Client: The target is a DsrH like protein, with this sequence: MNGGELLDDSENTTRDVFLLTKPPKSDRAKICLRLAALSKNAILYLAGDGVYNLLGDAIEALPSARIFACKEDLEARGVQPGRIAETHCDFYDILVEEMMLDGNRIYTF

The starting minibinder is: GVKEIKVDVKLGDKEKELVVVVDSDDTKEEIKEVILEALLVFAKSNSNKEEAVVSVKIDGKEKEIEIDKDMTLEELKEKLQ

Predicted structure:
């Protein structure tokens, strides 16, 4: 772990939390993924119809985002997470804990 | 275009602002549904040991909503109406 640069900008350590519940055809999903790609420290949570975004190519192009998908929502829709998304049965517990951390910015779509 | 709706959430001693992104062309009902989907997260959390209290402003009116564990979308709609 070796940053090597001056770490005086708290925005560089701020996590942007993106909750996406809309399918890939939605303009809101497109905007969400574009904003996540621009964020220096993005984490993306896929729930509801948002899990369908795992079937598209746009989500694979996110350079640095960690991606979580709700296991129950995946199973209900027959969507496989592949290698790109972490799946958890306690998805909403993880999400709420992350949302409430100091310094995190929360965007929902 | 898009617009941002700010929703204030209090969970125990923690407070957080959520930015809910909606389409500028969304109807009031569509906007309420997007807000409700975001709030449903707190009802679905099993580790939510304290009530989530949410303040949202719609049409210049503030509403305060208490979110209980396992509350359904329909129950949340009734509180937000």
């Amino acid at each position: 772990m070796n940053g090597g640069e001056l770490l005086d900008d708290s925005e560089n350590t701020t996590r942007d939390v993106f909750l996406l519940t809309k399918p890939p055809k939605s303009d809101r999903a497109k905007i969400c993924l574009r904003l996540a790609a621009l964020s220096k420290n993005a984490i993306l949570y896929l729930a509801g119809d948002g899990v369908y975004n795992l079937l598209g190519d746009a989500i694979e192009a996110l350079p640095s985002a960690r991606i979580f998908a709700c296991k129950e929502d995946l199973e209900a829709r027959g969507v496989q997470p592949g290698r790109i998304a972490e799946t958890h049965c306690d998805f909403y517990d993880i999400l709420v804990e992350e949302m409430m951390l100091d310094g995190n910015r929360i965007y929902t779509f | 275009g898009v617009k941002e709706i700010k929703v204030d959430v209090k969970l125990g001693d923690k407070e957080k602002e959520l930015v809910v992104v909606v389409d500028s062309d969304d109807t009031k009902e569509e906007i309420k549904e997007v807000i409700l989907e975001a709030l449903l997260v707190f009802a679905k959390s099993n580790s939510n040991k304290e009530e989530a209290v949410v303040s949202v402003k719609i049409d210049g009116k503030e509403k305060e909503i208490e979110i209980d564990k396992d509350m359904t979308l329909e129950e949340l709609k009734e509180k937000l109406q």

Consultant: Every structure and binding outcome here is a prediction from modelling, not a measurement.

Client: With the starting design as the reference, what does L11Y+N46E do to the strength of the complex?

Consultant: Nothing notable is predicted, so the reference stays. On the binder's first strand, Y11 keeps leucine's contact with target M100 and also reaches V96. In the loop, E46 retains the hydrogen bond to target D93, which uses the binder's backbone and so doesn't require asparagine.

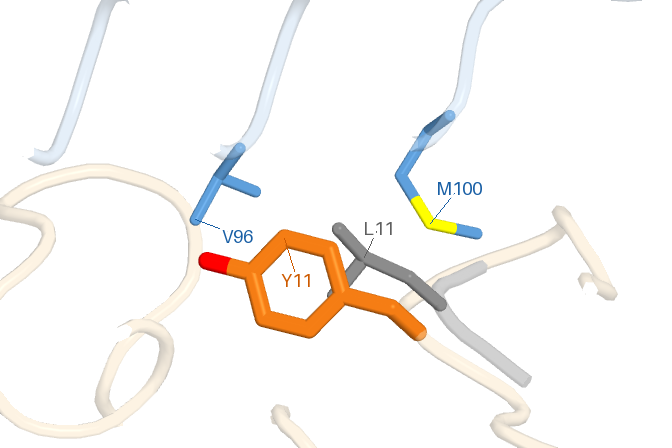
L11Y beside target V96 and M100, with the old side chain gray, the new one orange and target residues blue. Dashes in these pictures mark polar contacts in a single prediction; some don't hold up in repeat predictions, and the text doesn't count them.

Client: Does V2I+E15Q+V34S+N46L give better affinity than the reference has?

Consultant: No, predicted affinity is about equal. Binder I2 extends from target I31 to L35, and S34 gains a hydrogen bond to target R28, while Q15 stays peripheral. However, binder positions 45 and 46 lose their hydrogen bonds to target D93, so gains and losses may cancel.

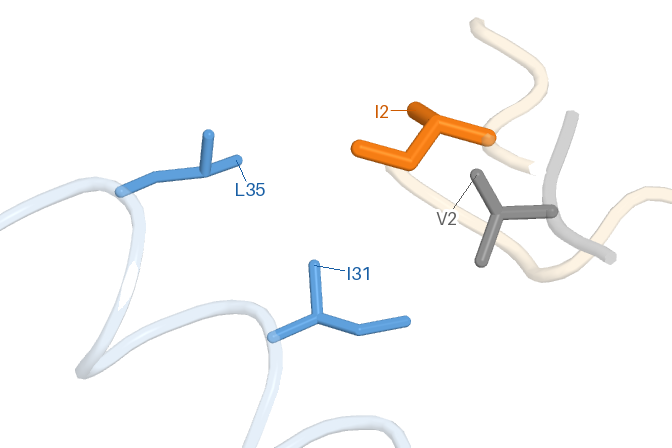
V2I with target I31 and L35.

Client: Does E17D+L18M+V41A+F42E improve complementarity at the interface?

Consultant: No, predicted binding worsens greatly, and the candidate cannot be placed reliably on the target. In the reference, binder L18, V41 and F42 cover a hydrophobic patch formed by target Y92, L95, V96, M99 and I106. Shrinking V41 and putting a charge at 42 plausibly spoil that cover, though no mutation is isolated.

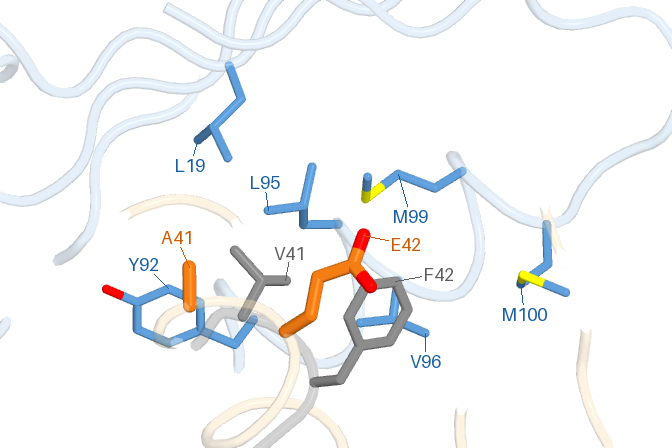
V41A+F42E with target Y92, L95, V96 and M99.

Client: Is binding worse or better with L18N+S47D?

Consultant: Worse, by prediction. On the binder's second strand, N18 gains a hydrogen bond to target T108 but gives up leucine's contact with M99. Binder D47 puts a negative charge beside target D93. Lost hydrophobic contact, repulsion or both could be responsible.

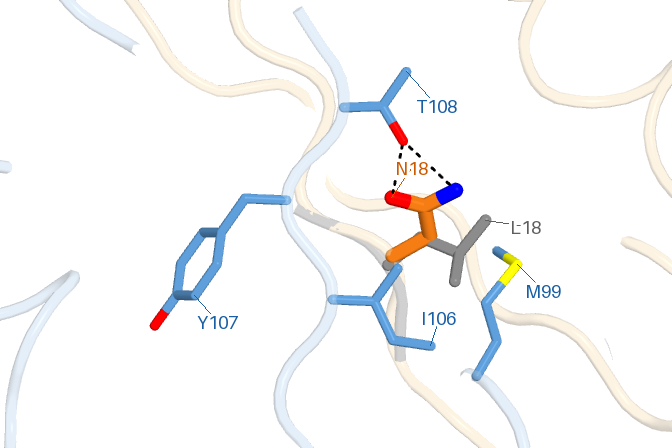
L18N with target M99, I106 and T108.

Client: Is the V19T+A38L candidate worse at binding than the reference?

Consultant: No, it is predicted to be better, and it becomes the reference. Like valine, binder T19 pairs its backbone with target I106 and T108 and rests against Y107; both side chains are beta-branched and suit a strand. In the binder's first helix, L38 trades alanine's contact with target T108 for glancing approaches to L19, M99 and T108. It may fill space better, but the contacts don't clearly explain the gain.

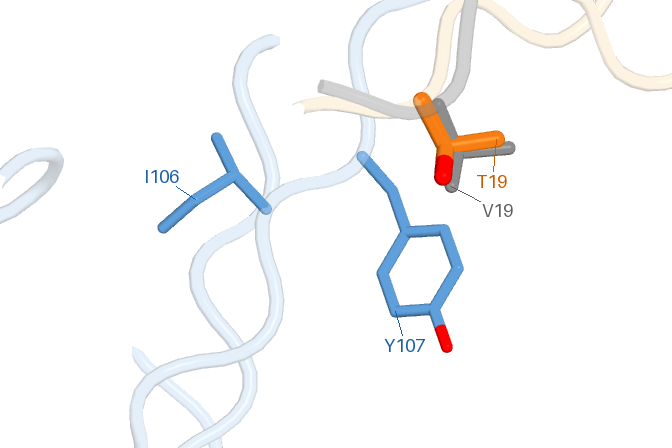
V19T with target I106 and Y107.

Client: What does K16Q+E30D do to the strength of the complex?

Consultant: Nothing notable in the model. Binder Q16 keeps lysine's hydrogen bonds to the backbone of target M99 and L101, loses the one to N104, and adds contact with I106. The positive charge seems dispensable. Binder position 30 only grazes target R28 with either acid.

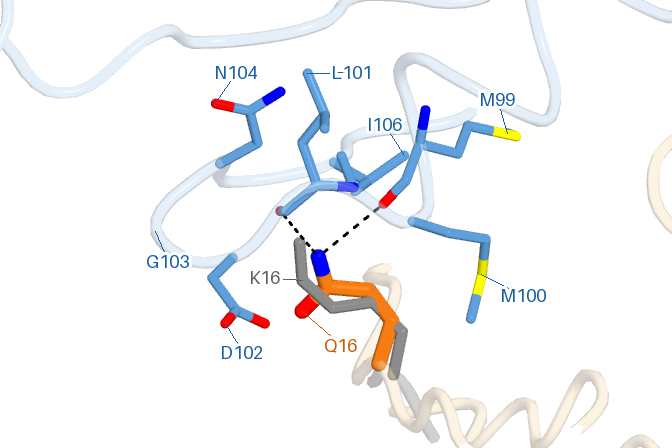
K16Q with target M99, L101, N104 and I106.

Client: Does L38I+K44F bring better affinity?

Consultant: No, predicted affinity is far poorer. Binder K44 lies against target Y92, whereas F44 finds no lasting partner. Binder I38 reaches target M99, but L18 loses its hold on that residue. Isoleucine's branch near the backbone may fit this helix poorly, although either mutation could cause the drop.

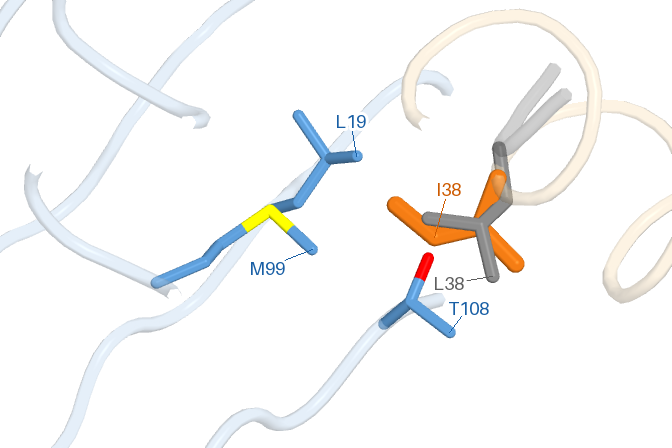
L38I with target L19, M99 and T108.

Client: Does E4V+K14E+L18E+V21Q make the surfaces fit better?

Consultant: No, computed binding worsens sharply. Binder E18 still sits against target M99 and I106, where burying a charge is probably costly. Binder E14 largely lets go of target M100, and Q21 keeps its backbone pairing but brings a polar group against target F109. Binder position 4 remains out of contact. The blame may be shared.

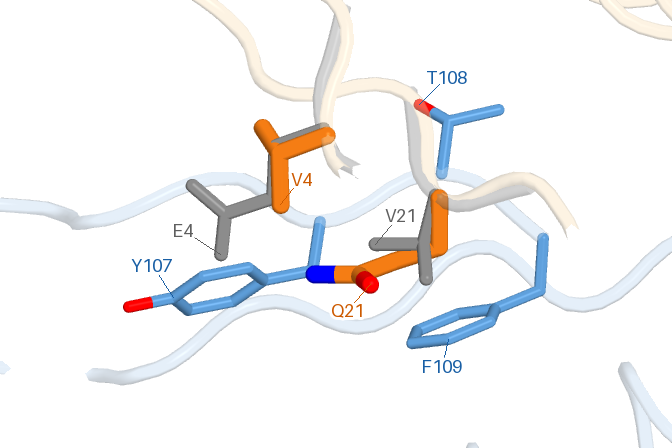
V21Q+E4V, shown with target Y107, T108 and F109.

Client: Is binding worse or better with L18W+D26E+K44I+S47Q?

Consultant: Much worse, the model predicts. Binder W18, E26 and I44 keep their predecessors' target partners, while Q47 exchanges a backbone hydrogen bond to target D93 for contact with V96. Tryptophan may be too bulky beside target M99 and I106, but the contacts don't settle the cause.

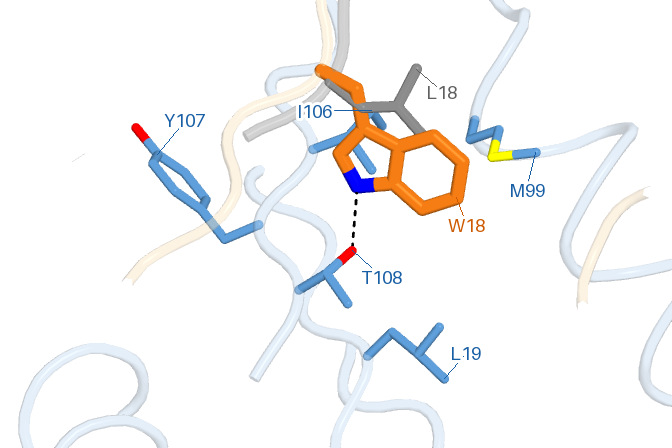
L18W with target M99, I106 and T108.

Client: Is the V22A+E30D candidate a worse binder than the reference?

Consultant: No, it is predicted to be equivalent. Binder V22 and E30 only brush target R28; A22 still does, and D30 falls out of reach. Trimming such marginal contacts appears to cost little.

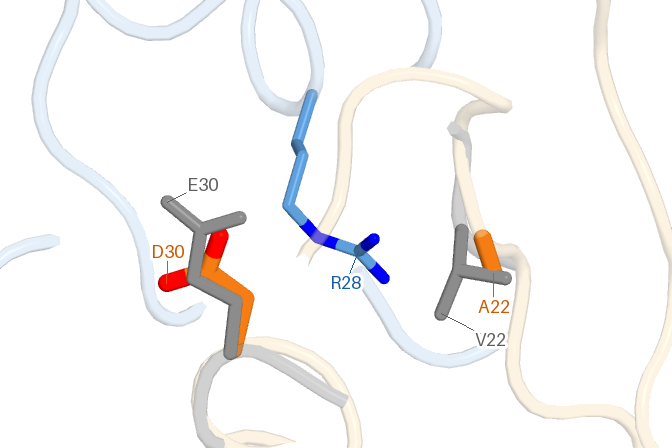
V22A+E30D with target R28.

Client: How does K16Q+K79Q affect the strength of the complex?

Consultant: Its predicted strength hardly changes. Binder Q16 again donates hydrogen bonds to the backbone of target M99 and L101, as lysine does. Position 79, on the binder's second helix, makes no stable target contact before or after.

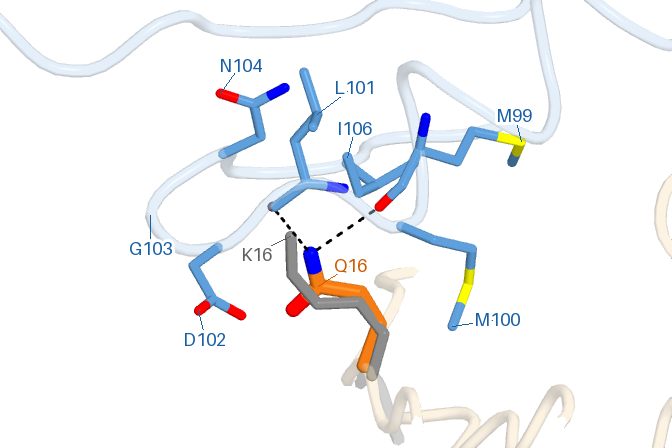
K16Q with target M99, M100 and L101.

Client: Does K16L+V34I+F42H+N46T give better affinity than the reference has?

Consultant: No, expected affinity is far poorer, with no trustworthy bound arrangement to inspect. In the reference, binder K16 bonds to the target backbone, V34 meets target R28 and F109, F42 covers target V96, and N46 bonds to target D93. A more polar histidine at 42 may suit that hydrophobic surface badly, but the other mutations could contribute.

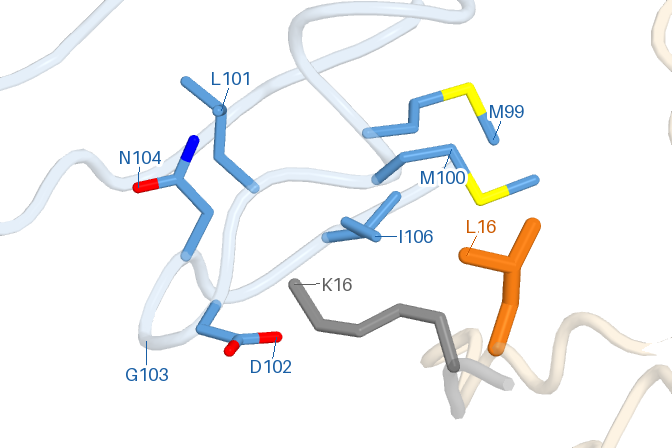
K16L with target M99, M100, L101 and N104.

Client: Does L18I+N46Y improve complementarity?

Consultant: No, modelled binding is unchanged. Binder I18 keeps target I106 but loses M99, perhaps offset by binder K16 settling against both and V20 meeting target T108. Binder Y46 preserves the backbone hydrogen bond to target D93.

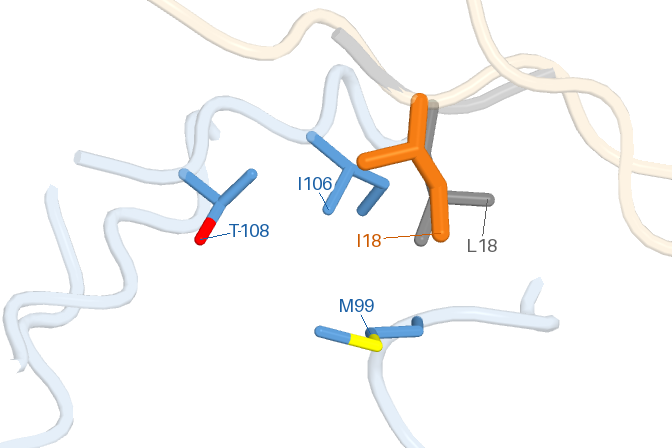
L18I with target M99, I106 and T108.

Client: Is binding worse or better with E4P+K16M?

Consultant: Neither, according to the prediction. Binder M16 loses lysine's hydrogen bonds but lies against target M99 and M100, a reasonable home for a nonpolar chain. Binder P4 now touches target M1, and K14 gains a salt bridge to target D102, which may compensate too.

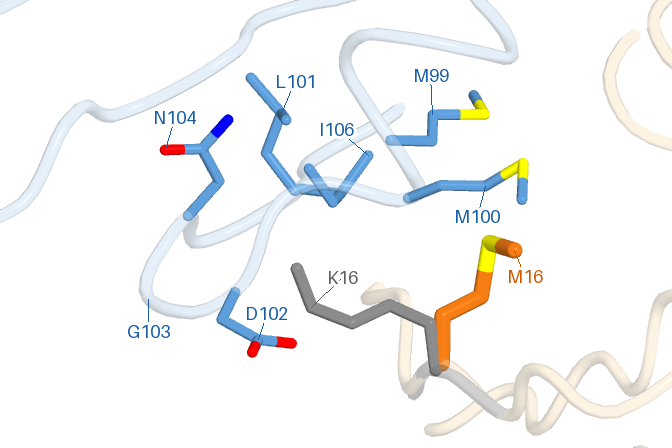
K16M with target M99, M100 and D102.

Client: Is the K16L+L18V candidate worse at binding?

Consultant: No, it is computed to be equivalent. Binder L16 replaces hydrogen bonding with hydrophobic contact across target M99, M100 and I106. The smaller V18 touches target I106 and T108, while binder F42 picks up the M99 contact it loses. This suggests K16L alone doesn't explain the earlier drop alongside F42H.

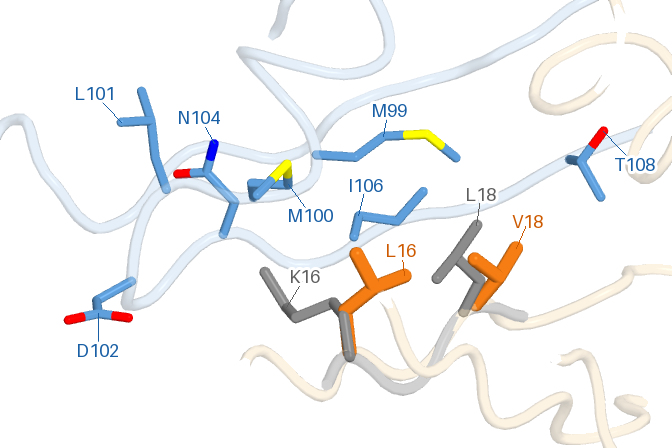
K16L+L18V with target M99, M100, I106 and T108.

Client: What does T19W+V21W+V34Q+V41Y do to the strength of the complex?

Consultant: It is predicted to weaken it greatly. Binder W19 and W21 keep the strand pairing, Q34 bonds to target R28 but leaves F109, and Y41 adds target L19, T21 and A47 to valine's partners. The contacts don't explain so large a loss; crowding by these bigger side chains is one possibility.

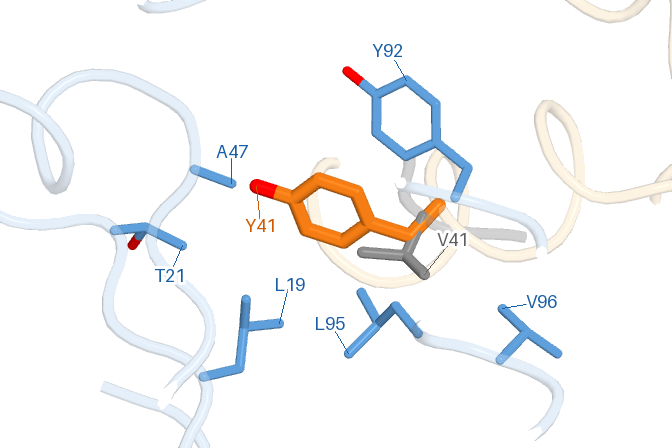
V41Y with target L19, T21, A47, Y92 and L95.

Client: Does L18I+V34S give better affinity?

Consultant: Yes, predicted affinity is better, and this candidate becomes the reference. Binder I18 holds both target M99 and I106 here. S34 swaps valine's contacts with target R28 and F109 for a hydrogen bond to R28, and binder E37 regains its bond to target T21. Each mutation also appears in an earlier neutral candidate, so the benefit may depend on the surrounding sequence.

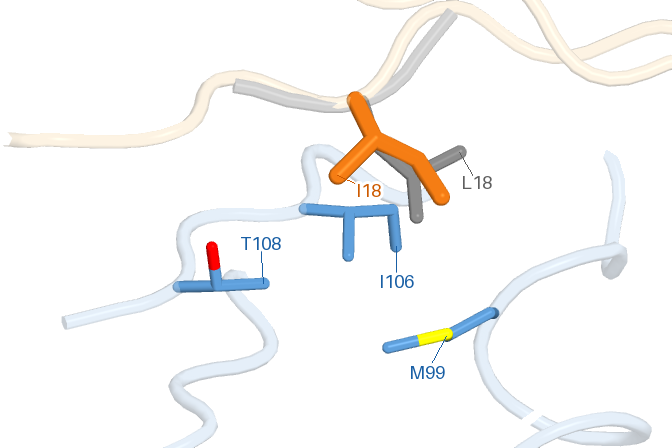
L18I with target M99, I106 and T108.

Client: Does K16I+S47K improve the fit at the interface?

Consultant: No, predicted binding stays level. Binder I16 keeps lysine's contacts with target M99, M100 and I106 but lacks its hydrogen bonds. Binder K47 retains the backbone bond to target D93 and adds a salt bridge to E97. These may offset each other, and exposed salt bridges often contribute little.

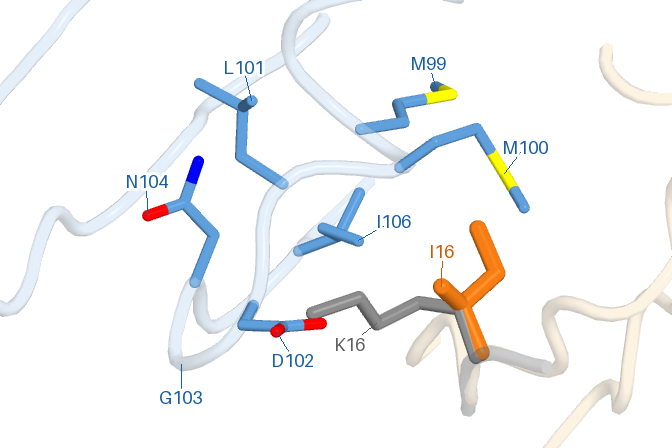
K16I with target M99, M100 and I106.

Client: Is binding worse or better with K16Q+V20I+D23T+E30D?

Consultant: Better, by prediction, making this the new reference. T23 removes a binder negative charge near target D27, although binder D25 now approaches that residue. Binder Q16 bonds to the target backbone, while I20 and D30 still only skim target T108 and R28, respectively. Since K16Q+E30D is neutral on an earlier reference, D23T or V20I is the likelier contributor, perhaps through eased repulsion or a snugger fit.

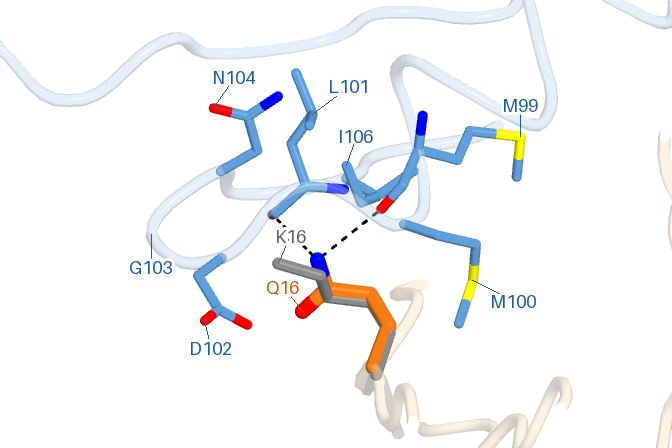
K16Q with target M99, M100, L101 and I106.

Client: Which design is best overall?

Consultant: That candidate, which is predicted to bind far better than the start, with a confidently modelled interface. It carries K16Q+L18I+V19T+V20I+D23T+E30D+V34S+A38L, and its sequence is: GVKEIKVDVKLGDKEQEITIVVTSDDTKEDIKESILELLLVFAKSNSNKEEAVVSVKIDGKEKEIEIDKDMTLEELKEKLQ

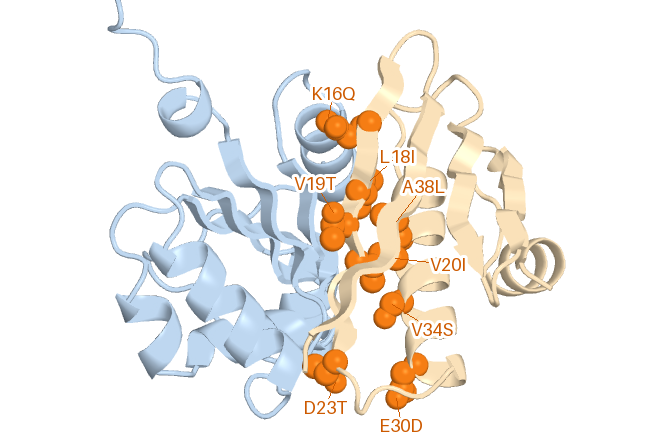
The final complex, with the target pale blue, the binder pale orange and side chains that differ from the start as orange spheres.

Client: What does this target want from a binder?

Consultant: The predictions favor a strand that pairs with target I106 and T108 through the backbone of binder positions 19 and 21, carrying compact side chains such as threonine and valine. Beside it, they favor hydrophobic cover: isoleucine or leucine at binder 18 against target M99 and I106, valine at 41 against target Y92 and L95, and phenylalanine at 42 over target V96, M99 and M100. Binder L38 and K44 look worth keeping.

Around that core, the favored design has polar partners: binder D26 and S34 for target R28, E37 for target T21 and K22, and the loop at 45 to 47 for target D93. Binder position 16 is permissive, accepting either a hydrogen bond donor or a nonpolar chain.

The predictions argue against polar, charged or very large residues at binder 18, polar replacements at 42, added bulk at 19, 21 and 41, and acids at 23 or 47, beside target D27 and D93. All of these preferences are inferred from mutations made in combination.